The target was a lipid-binding hydrolase from Sphingobacterium.

Target sequence: MAVGFYSCKKDEVGGTATRDTAGEWYVIADAVKADGSLVTKDVRKLGHFKIGTYNTVQNTSDKMWVDDYNNFWKFKGKVDLDLANMSFSGKNIQNASTRGDAKITFDITNGKVLKGVGRYPNGTVADSIVFEVKFSNDNPVGYDHYRISGVRYSGLEDND

Starting minibinder sequence: MTEPERFEALVRPFSNEDLEEAAIIAKVEIDELEAKPKKSNEEKRLIEMYKAMVAIVEAILAQR

Here is the predicted structure of the unmutated complex.
């Protein structure tokens, strides 16, 4: 799993504003229809890849960054966060990734963090994340958009 | 308390939407693990844990 991802210290939560929804996540990308039904699991056969969610500079409870660390679509953007429900979304989010196409926008829908519903290989409890994402520069055939889902990355999963 | 009892107590107050999302997450992980040609004993146990979690979620939804 050391495939070009460098740990970001922001997964240790720089304050209390987005603590429960911030972190790094080990996820799979699926292609889905508009109604969410599965078309293709594990697109591009990427397997699990790391993404991050972290505080904005303002460190407020109503915004957070979602960042794929250039592992999937090279996207990064700010979503609207409902911290009490641990849900997030955004429409026409401007891509802020320095390695991605800065001209694209994307939509994030049905974003959720679910505490304690996942498991690591050693059986210990993990938090889970799920969201859907649609990119302005995608030209989908036979699907509509992507669903990203997985578990919080602990650093202990493989060799800690 | 057993692992299935703890998980059921955790998710029992979830909305139907959150229960469905928990099941989706578990199914994605099961599919990824089952696709591996060789699995460690830990991975085999993890598949069974996620399958049990799916069964619990579906039982709760069926009662609603």
């Amino acid at each position: 799993m050391a495939v070009g991802f460098y740990s970001c210290k922001k997964d240790e939560v720089g304050g209390t504003a987005t603590r429960d929804t911030a972190g790094e996540w080990y996820v799979i990308a699926d292609a889905v229809k508009a109604d969410g039904s599965l078309v293709t699991k594990d697109v591009r056969k990427l397997g699990h890849f790391k993404i991050g969610t972290y505080n904005t500079v303002q460190n407020t409870s109503d915004k957070m960054w979602v960042d794929d660390y250039n592992n999937f679509w090279k996207f990064k953007g700010k979503v609207d966060l409902d911290l009490a429900n641990m849900s997030f979304s955004g429409k026409n989010i401007q891509n802020a990734s320095t390695r991605g196409d800065a001209k694209i926008t994307f939509d994030i829908t049905n974003g959720k963090v679910l505490k304690g519903v996942g498991r690591y290989p050693n059986g210990t409890v993990a938090d889970s994340i799920v969201f859907e994402v649609k990119f302005s520069n995608d030209n989908p055939v036979g699907y509509d958009h992507y669903r990203i889902s997985g578990v919080r990355y602990s650093g202990l999963e493989d060799n800690d | 308390m057993t692992e299935p009892e703890r998980f059921e107590a955790l998710v029992r107050p979830f909305s139907n939407e959150d229960l469905e999302e928990a099941a989706i997450i578990a199914k994605v992980e099961i599919d990824e693990l089952e696709a591996k040609p060789k699995k460690s004993n830990e991975e085999k146990r993890l598949i069974e844990m996620y399958k049990a979690m799916v069964a619990i979620v579906e039982a709760i939804l069926a009662q609603r």

All structures and effects on binding described here were predicted by computation, and none was measured in an experiment.

The first trial introduced p.Tyr50Glu into helix 3 of the binder, where the tyrosine lay against target Gly118 and Arg119 and hydrogen-bonded to the Arg119 backbone. The predicted effect was neutral, so the starting design remained the incumbent, the best design so far. The glutamate only grazed Arg119. Binder Ile25 and Val28 lost contact with target Val130 and Ile28, respectively, while binder Glu32 no longer sat near the like charge of target Asp42. Relief of that repulsion may have offset the lost packing.

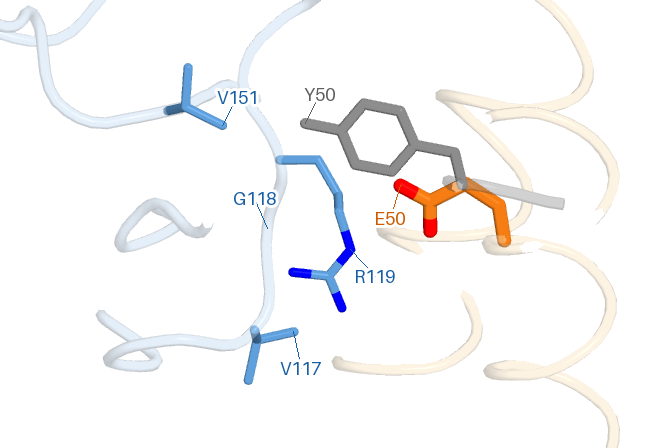
The p.Tyr50Glu substitution near target Gly118 and Arg119, with the old side chain in gray, the new one in orange and target residues in blue. Dashes in these pictures mark polar contacts in a single prediction; a bond that most other predictions lack is treated as absent in the text.

The second trial, p.Met49Ser, replaced the adjacent methionine, which also rested on target Arg119. This variant was predicted to bind much more tightly and became the incumbent. The serine hardly reached Arg119, and binder Leu10 lost its contact with target Val117. These losses did not explain the gain, although a shorter side chain might have left the arginine more room.

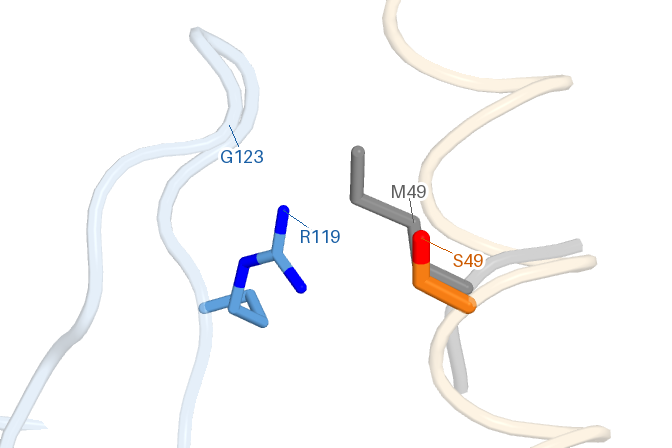
The p.Met49Ser substitution beside target Arg119 and Gly123.

In the third trial, p.Phe14Lys altered the binder loop between helices 1 and 2, where the phenylalanine covered target Val117. The predicted effect was strongly negative, and the incumbent stood. The lysine made only marginal contact with target Lys115 and Val117, although binder Ala22 now met Val117. A hydrophobic contact had been exchanged for a positive charge near another lysine, and both changes plausibly contributed.

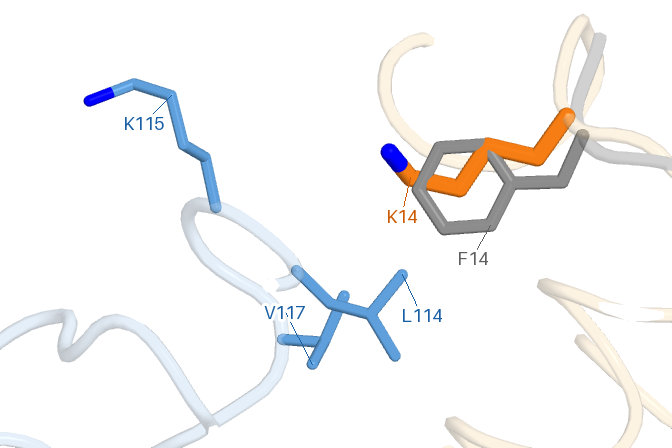
The p.Phe14Lys substitution with target Leu114, Lys115 and Val117.

The fourth trial tested p.Glu29His in binder helix 2, at a glutamate that hydrogen-bonded to target His48. The resulting design was predicted to bind far more weakly and was set aside. The histidine lacked that bond and merely brushed target Val151. Packing was also lost along the helix, between binder Glu21, Val28 and Asp31 and target Val130, Ile28 and Lys41, respectively. This suggested that the carboxylate, a good hydrogen-bond acceptor, helped to seat the whole helix.

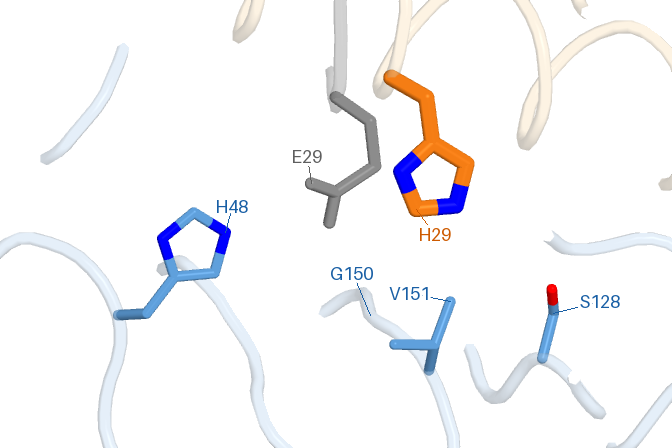
The p.Glu29His substitution among target His48, Ser128, Gly150 and Val151.

One turn along helix 2, the fifth trial made p.Glu32Trp. The glutamate had touched target Ile28, Asp42 and His48, placing its negative charge close to that of Asp42. Here the predicted effect was large and positive, and the variant took over as the incumbent. The tryptophan kept the contacts with Ile28 and His48 without the opposing carboxylates. It probably both removed a repulsion and offered a broad aromatic face suited to those two side chains.

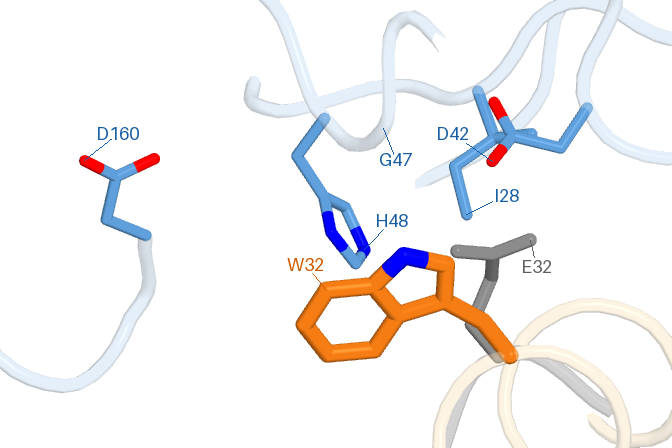
The p.Glu32Trp substitution near target Ile28, Asp42, Gly47 and His48.

The sixth trial combined p.Glu3Asp in helix 1 with p.Glu21Ala in helix 2. Binder Glu3 had lain against target Arg119 and formed a salt bridge with it, while Glu21 had contacted target Val130. The double variant was predicted to bind more tightly, and both substitutions were carried forward. Asp3 preserved the salt bridge, Ala21 scarcely reached target Leu114 and Val130, and binder Arg6 lost its contact with target Val125 and its hydrogen bond to the Gly116 backbone. Removing a charge from a hydrophobic patch may have helped, but neither substitution was tested alone.

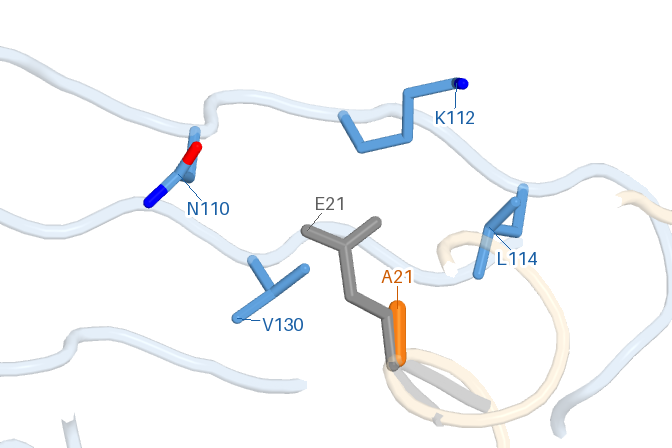
The p.Glu21Ala substitution facing target Lys112, Leu114 and Val130.

The seventh trial paired p.Trp32Tyr with p.Glu42Ser. In the incumbent, the tryptophan lay across target Ile28, Gly47 and His48, and the helix 3 glutamate touched target Pro121. Predicted binding was essentially unchanged, so neither substitution was kept. The tyrosine still met Ile28 and His48, though not Gly47, and the serine still met Pro121. Unless the two effects cancelled, a smaller aromatic ring appeared sufficient at binder position 32.

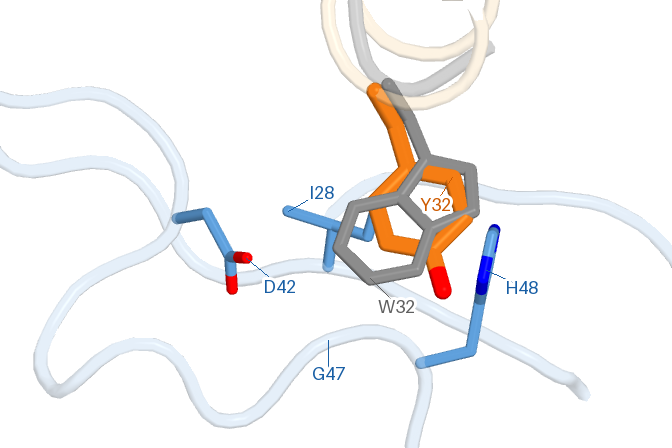
The p.Trp32Tyr substitution with target Ile28, Asp42, Gly47 and His48.

In the eighth trial, p.Ala22Leu enlarged a helix 2 residue that sat against target Val117. The predicted effect was negative, and the alanine stayed. The leucine contacted the same valine and gained no other partner. The contacts gave no clear cause, but the space may have been too narrow for a branched side chain.

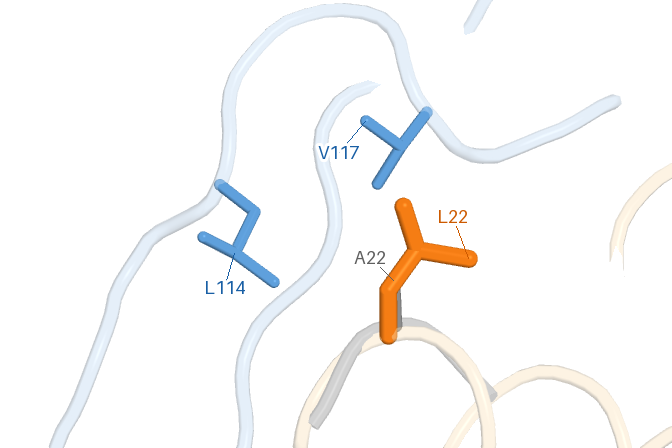
The p.Ala22Leu substitution beside target Leu114 and Val117.

The ninth trial placed p.Leu46Tyr in helix 3, where the leucine spanned Arg119, Tyr120 and Pro121 of the target. This design was predicted to bind more weakly than the incumbent and was not retained. The tyrosine kept all three contacts and even added a hydrogen bond to the Arg119 backbone, so lost contacts could not account for the result. Its larger, rigid ring possibly fitted the surface less comfortably than leucine.

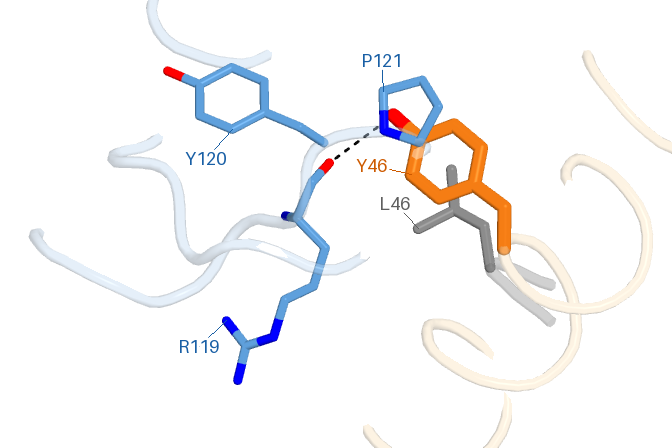
The p.Leu46Tyr substitution along target Arg119, Tyr120 and Pro121.

The tenth trial, p.Glu42Asp, shortened the binder side chain that rested on target Pro121. Its predicted effect was negligible, leaving the incumbent in place. The aspartate maintained the proline contact, as serine had done earlier, which implied that this contact depended little on side-chain length.

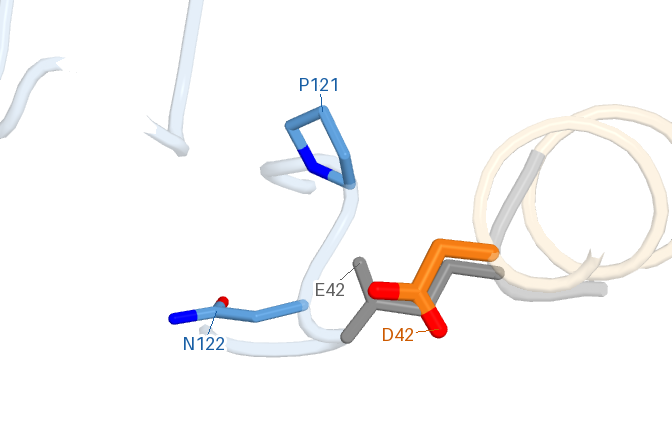
The p.Glu42Asp substitution next to target Pro121 and Asn122.

The eleventh trial replaced two aromatic residues through p.Phe14Val and p.Trp32Asn. The phenylalanine had contacted target Val117, and the tryptophan target Ile28, Gly47 and His48. Together they had a negative predicted effect, and both substitutions were dropped. The valine made no lasting contact with the target, whereas the asparagine retained Ile28 and His48 and gained a hydrogen bond to the latter. Reduced aromatic surface was a likely cause, although the cost could not be divided between the sites.

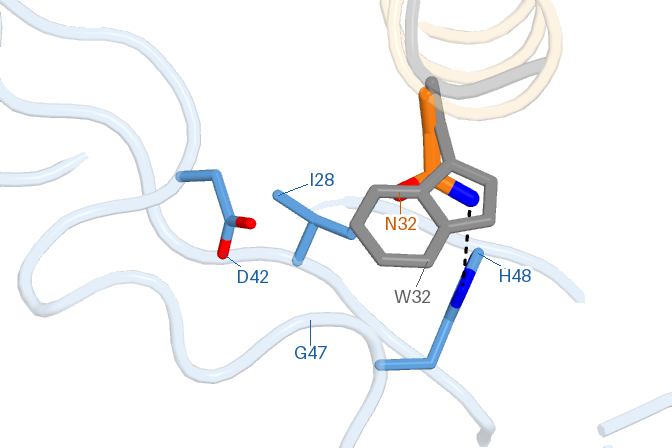
The p.Trp32Asn substitution among target Ile28, Asp42, Gly47 and His48.

In the twelfth trial, p.Ile25Val trimmed a helix 2 side chain lying on target strand residues Ser128 and Val130. The variant was predicted to bind about as tightly as the incumbent, which was kept. The valine stayed on Ser128 and touched target Gly150 in place of Val130, so one small contact apparently compensated for another.

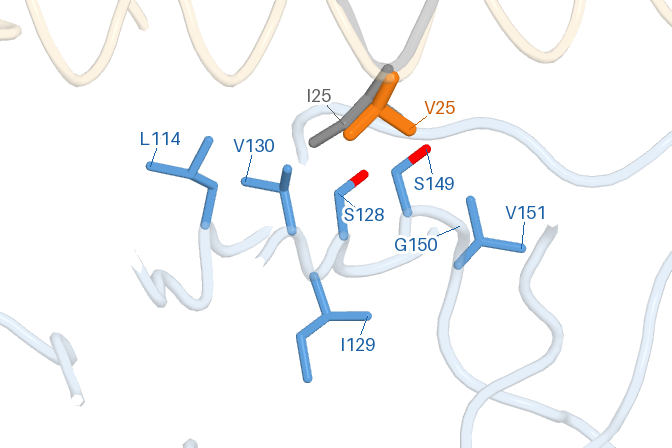
The p.Ile25Val substitution over target Ser128, Val130 and Gly150.

The thirteenth trial joined p.Leu10Tyr in helix 1 to p.Leu46Asn in helix 3. Binder Leu10 had touched target Gly116, and Leu46 the target stretch from Arg119 to Pro121. Weaker binding was predicted, and the incumbent was unchanged. The tyrosine contacted target Lys115 and Gly116 and hydrogen-bonded to the Lys115 backbone. The asparagine lay against Arg119 and bonded to the backbone of Tyr120 and Pro121. Meanwhile, binder Asp3 lost its salt bridge to Arg119, and binder Glu42 shifted from target Pro121 to Asn122. Since polar groups give up water to form such bonds, these may not have repaid the lost packing and salt bridge. Neither substitution could be blamed individually.

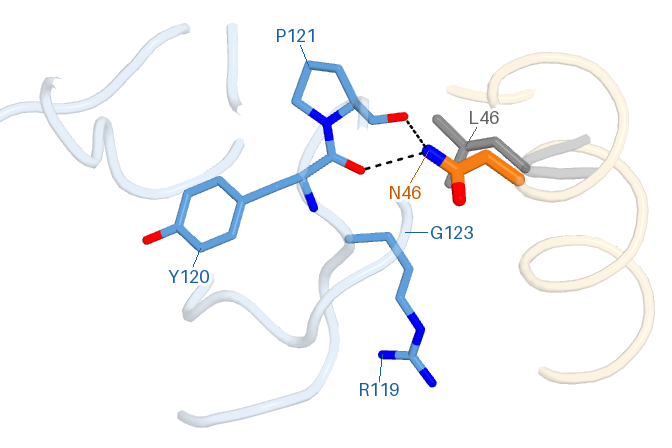
The p.Leu46Asn substitution with target Arg119, Tyr120 and Pro121.

The fourteenth trial brought together p.Ile25Thr and p.Glu42Asp, at binder residues that contacted target Ser128 and Val130 in the first case and Pro121 in the second. The predicted effect was neutral, and the pair was not adopted. Like valine, the threonine met target Ser128 and Gly150. The aspartate remained on Pro121, and binder Phe14 gained a contact with target Leu114. The beta-branched shape shared by isoleucine, valine and threonine may have mattered more here than polarity.

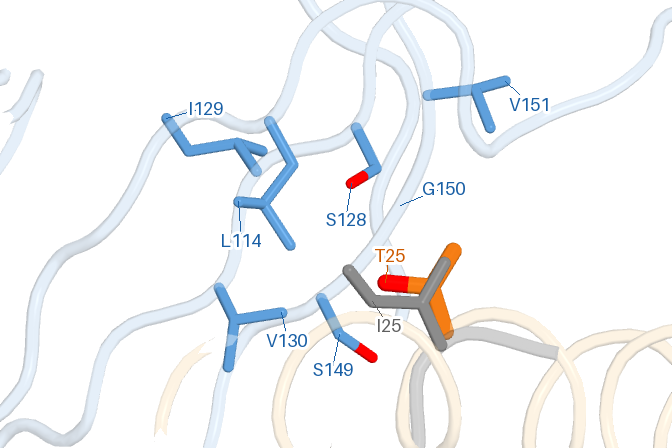
The p.Ile25Thr substitution near target Ser128, Val130 and Gly150.

The fifteenth trial examined p.Val11Leu, at a helix 1 residue in only glancing contact with target Val117. The variant was predicted to bind more weakly and was discarded. The leucine itself had no persistent target partner, but binder Phe7 moved from target Val117 to Arg119, binder Met53 did the reverse, and the salt bridge from binder Asp3 to Arg119 disappeared. The extra bulk seemed to act indirectly, by rearranging the binder residues that faced the target.

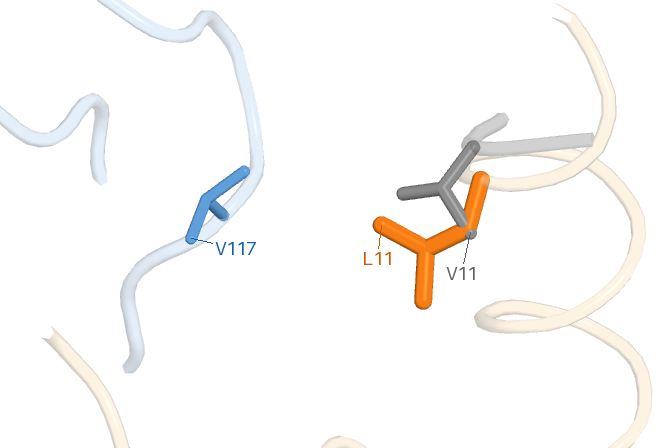
The p.Val11Leu substitution near target Val117.

In the sixteenth trial, p.Glu17Thr changed a helix 2 residue that did not consistently touch the target. No appreciable change in binding was predicted, and the incumbent remained. The threonine likewise stayed clear of the target, as would be expected for a position outside the interface.

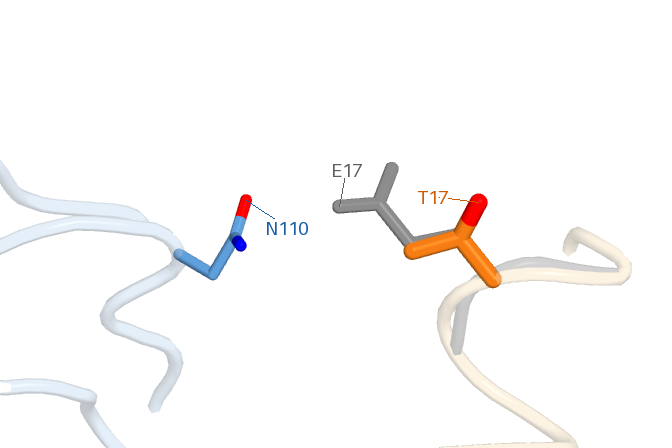
The p.Glu17Thr substitution shown with target Asn110.

The best design overall was the incumbent established in the sixth trial. It carried p.Glu3Asp, p.Glu21Ala, p.Glu32Trp and p.Met49Ser, had a confidently modelled interface, and was predicted to bind much more tightly than the starting design.

Final minibinder sequence: MTDPERFEALVRPFSNEDLEAAAIIAKVEIDWLEAKPKKSNEEKRLIESYKAMVAIVEAILAQR

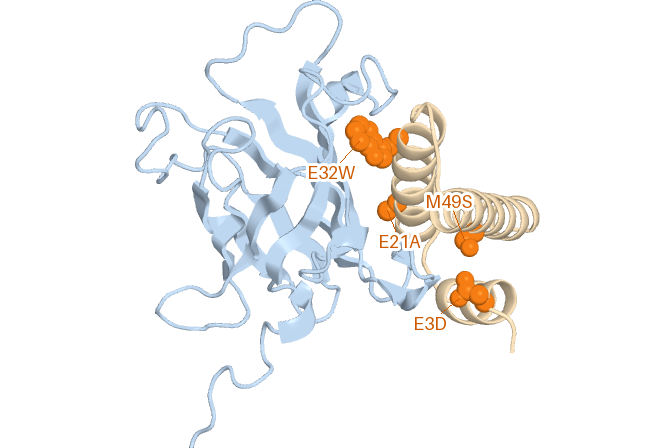
The whole final complex, with the target in pale blue, the binder in pale orange and the side chains that differ from the start as orange spheres.

Taken together, the predictions favored a binder that engaged two regions of this target. Around target Ile28 and His48, they favored a hydrogen-bonding glutamate at binder position 29 and an aromatic residue at position 32, either tryptophan or probably tyrosine. The rest of helix 2 supplied hydrophobic contacts through Ile24, Ile25 and Val28, flanked by salt bridges from binder Asp18 to target Lys112 and from binder Asp31 to target Lys41. Of these, only position 25 was varied, and it tolerated smaller beta-branched residues.

Along the target segment from Gly116 to Pro121, the preferred binder placed Phe14 and a small Ala22 against Val117, alongside Phe7, and laid Leu46 across Arg119 to Pro121. Target Arg119 was surrounded by binder Asp3, Tyr50 and Met53, with serine much preferred to methionine at position 49. Binder positions 17, 42 and 50 accepted the substitutions tried. The predictions argued against an acid near target Asp42, histidine at binder position 29, lysine at position 14, and added bulk at positions 11, 22 and 46, even when that bulk brought another hydrogen bond.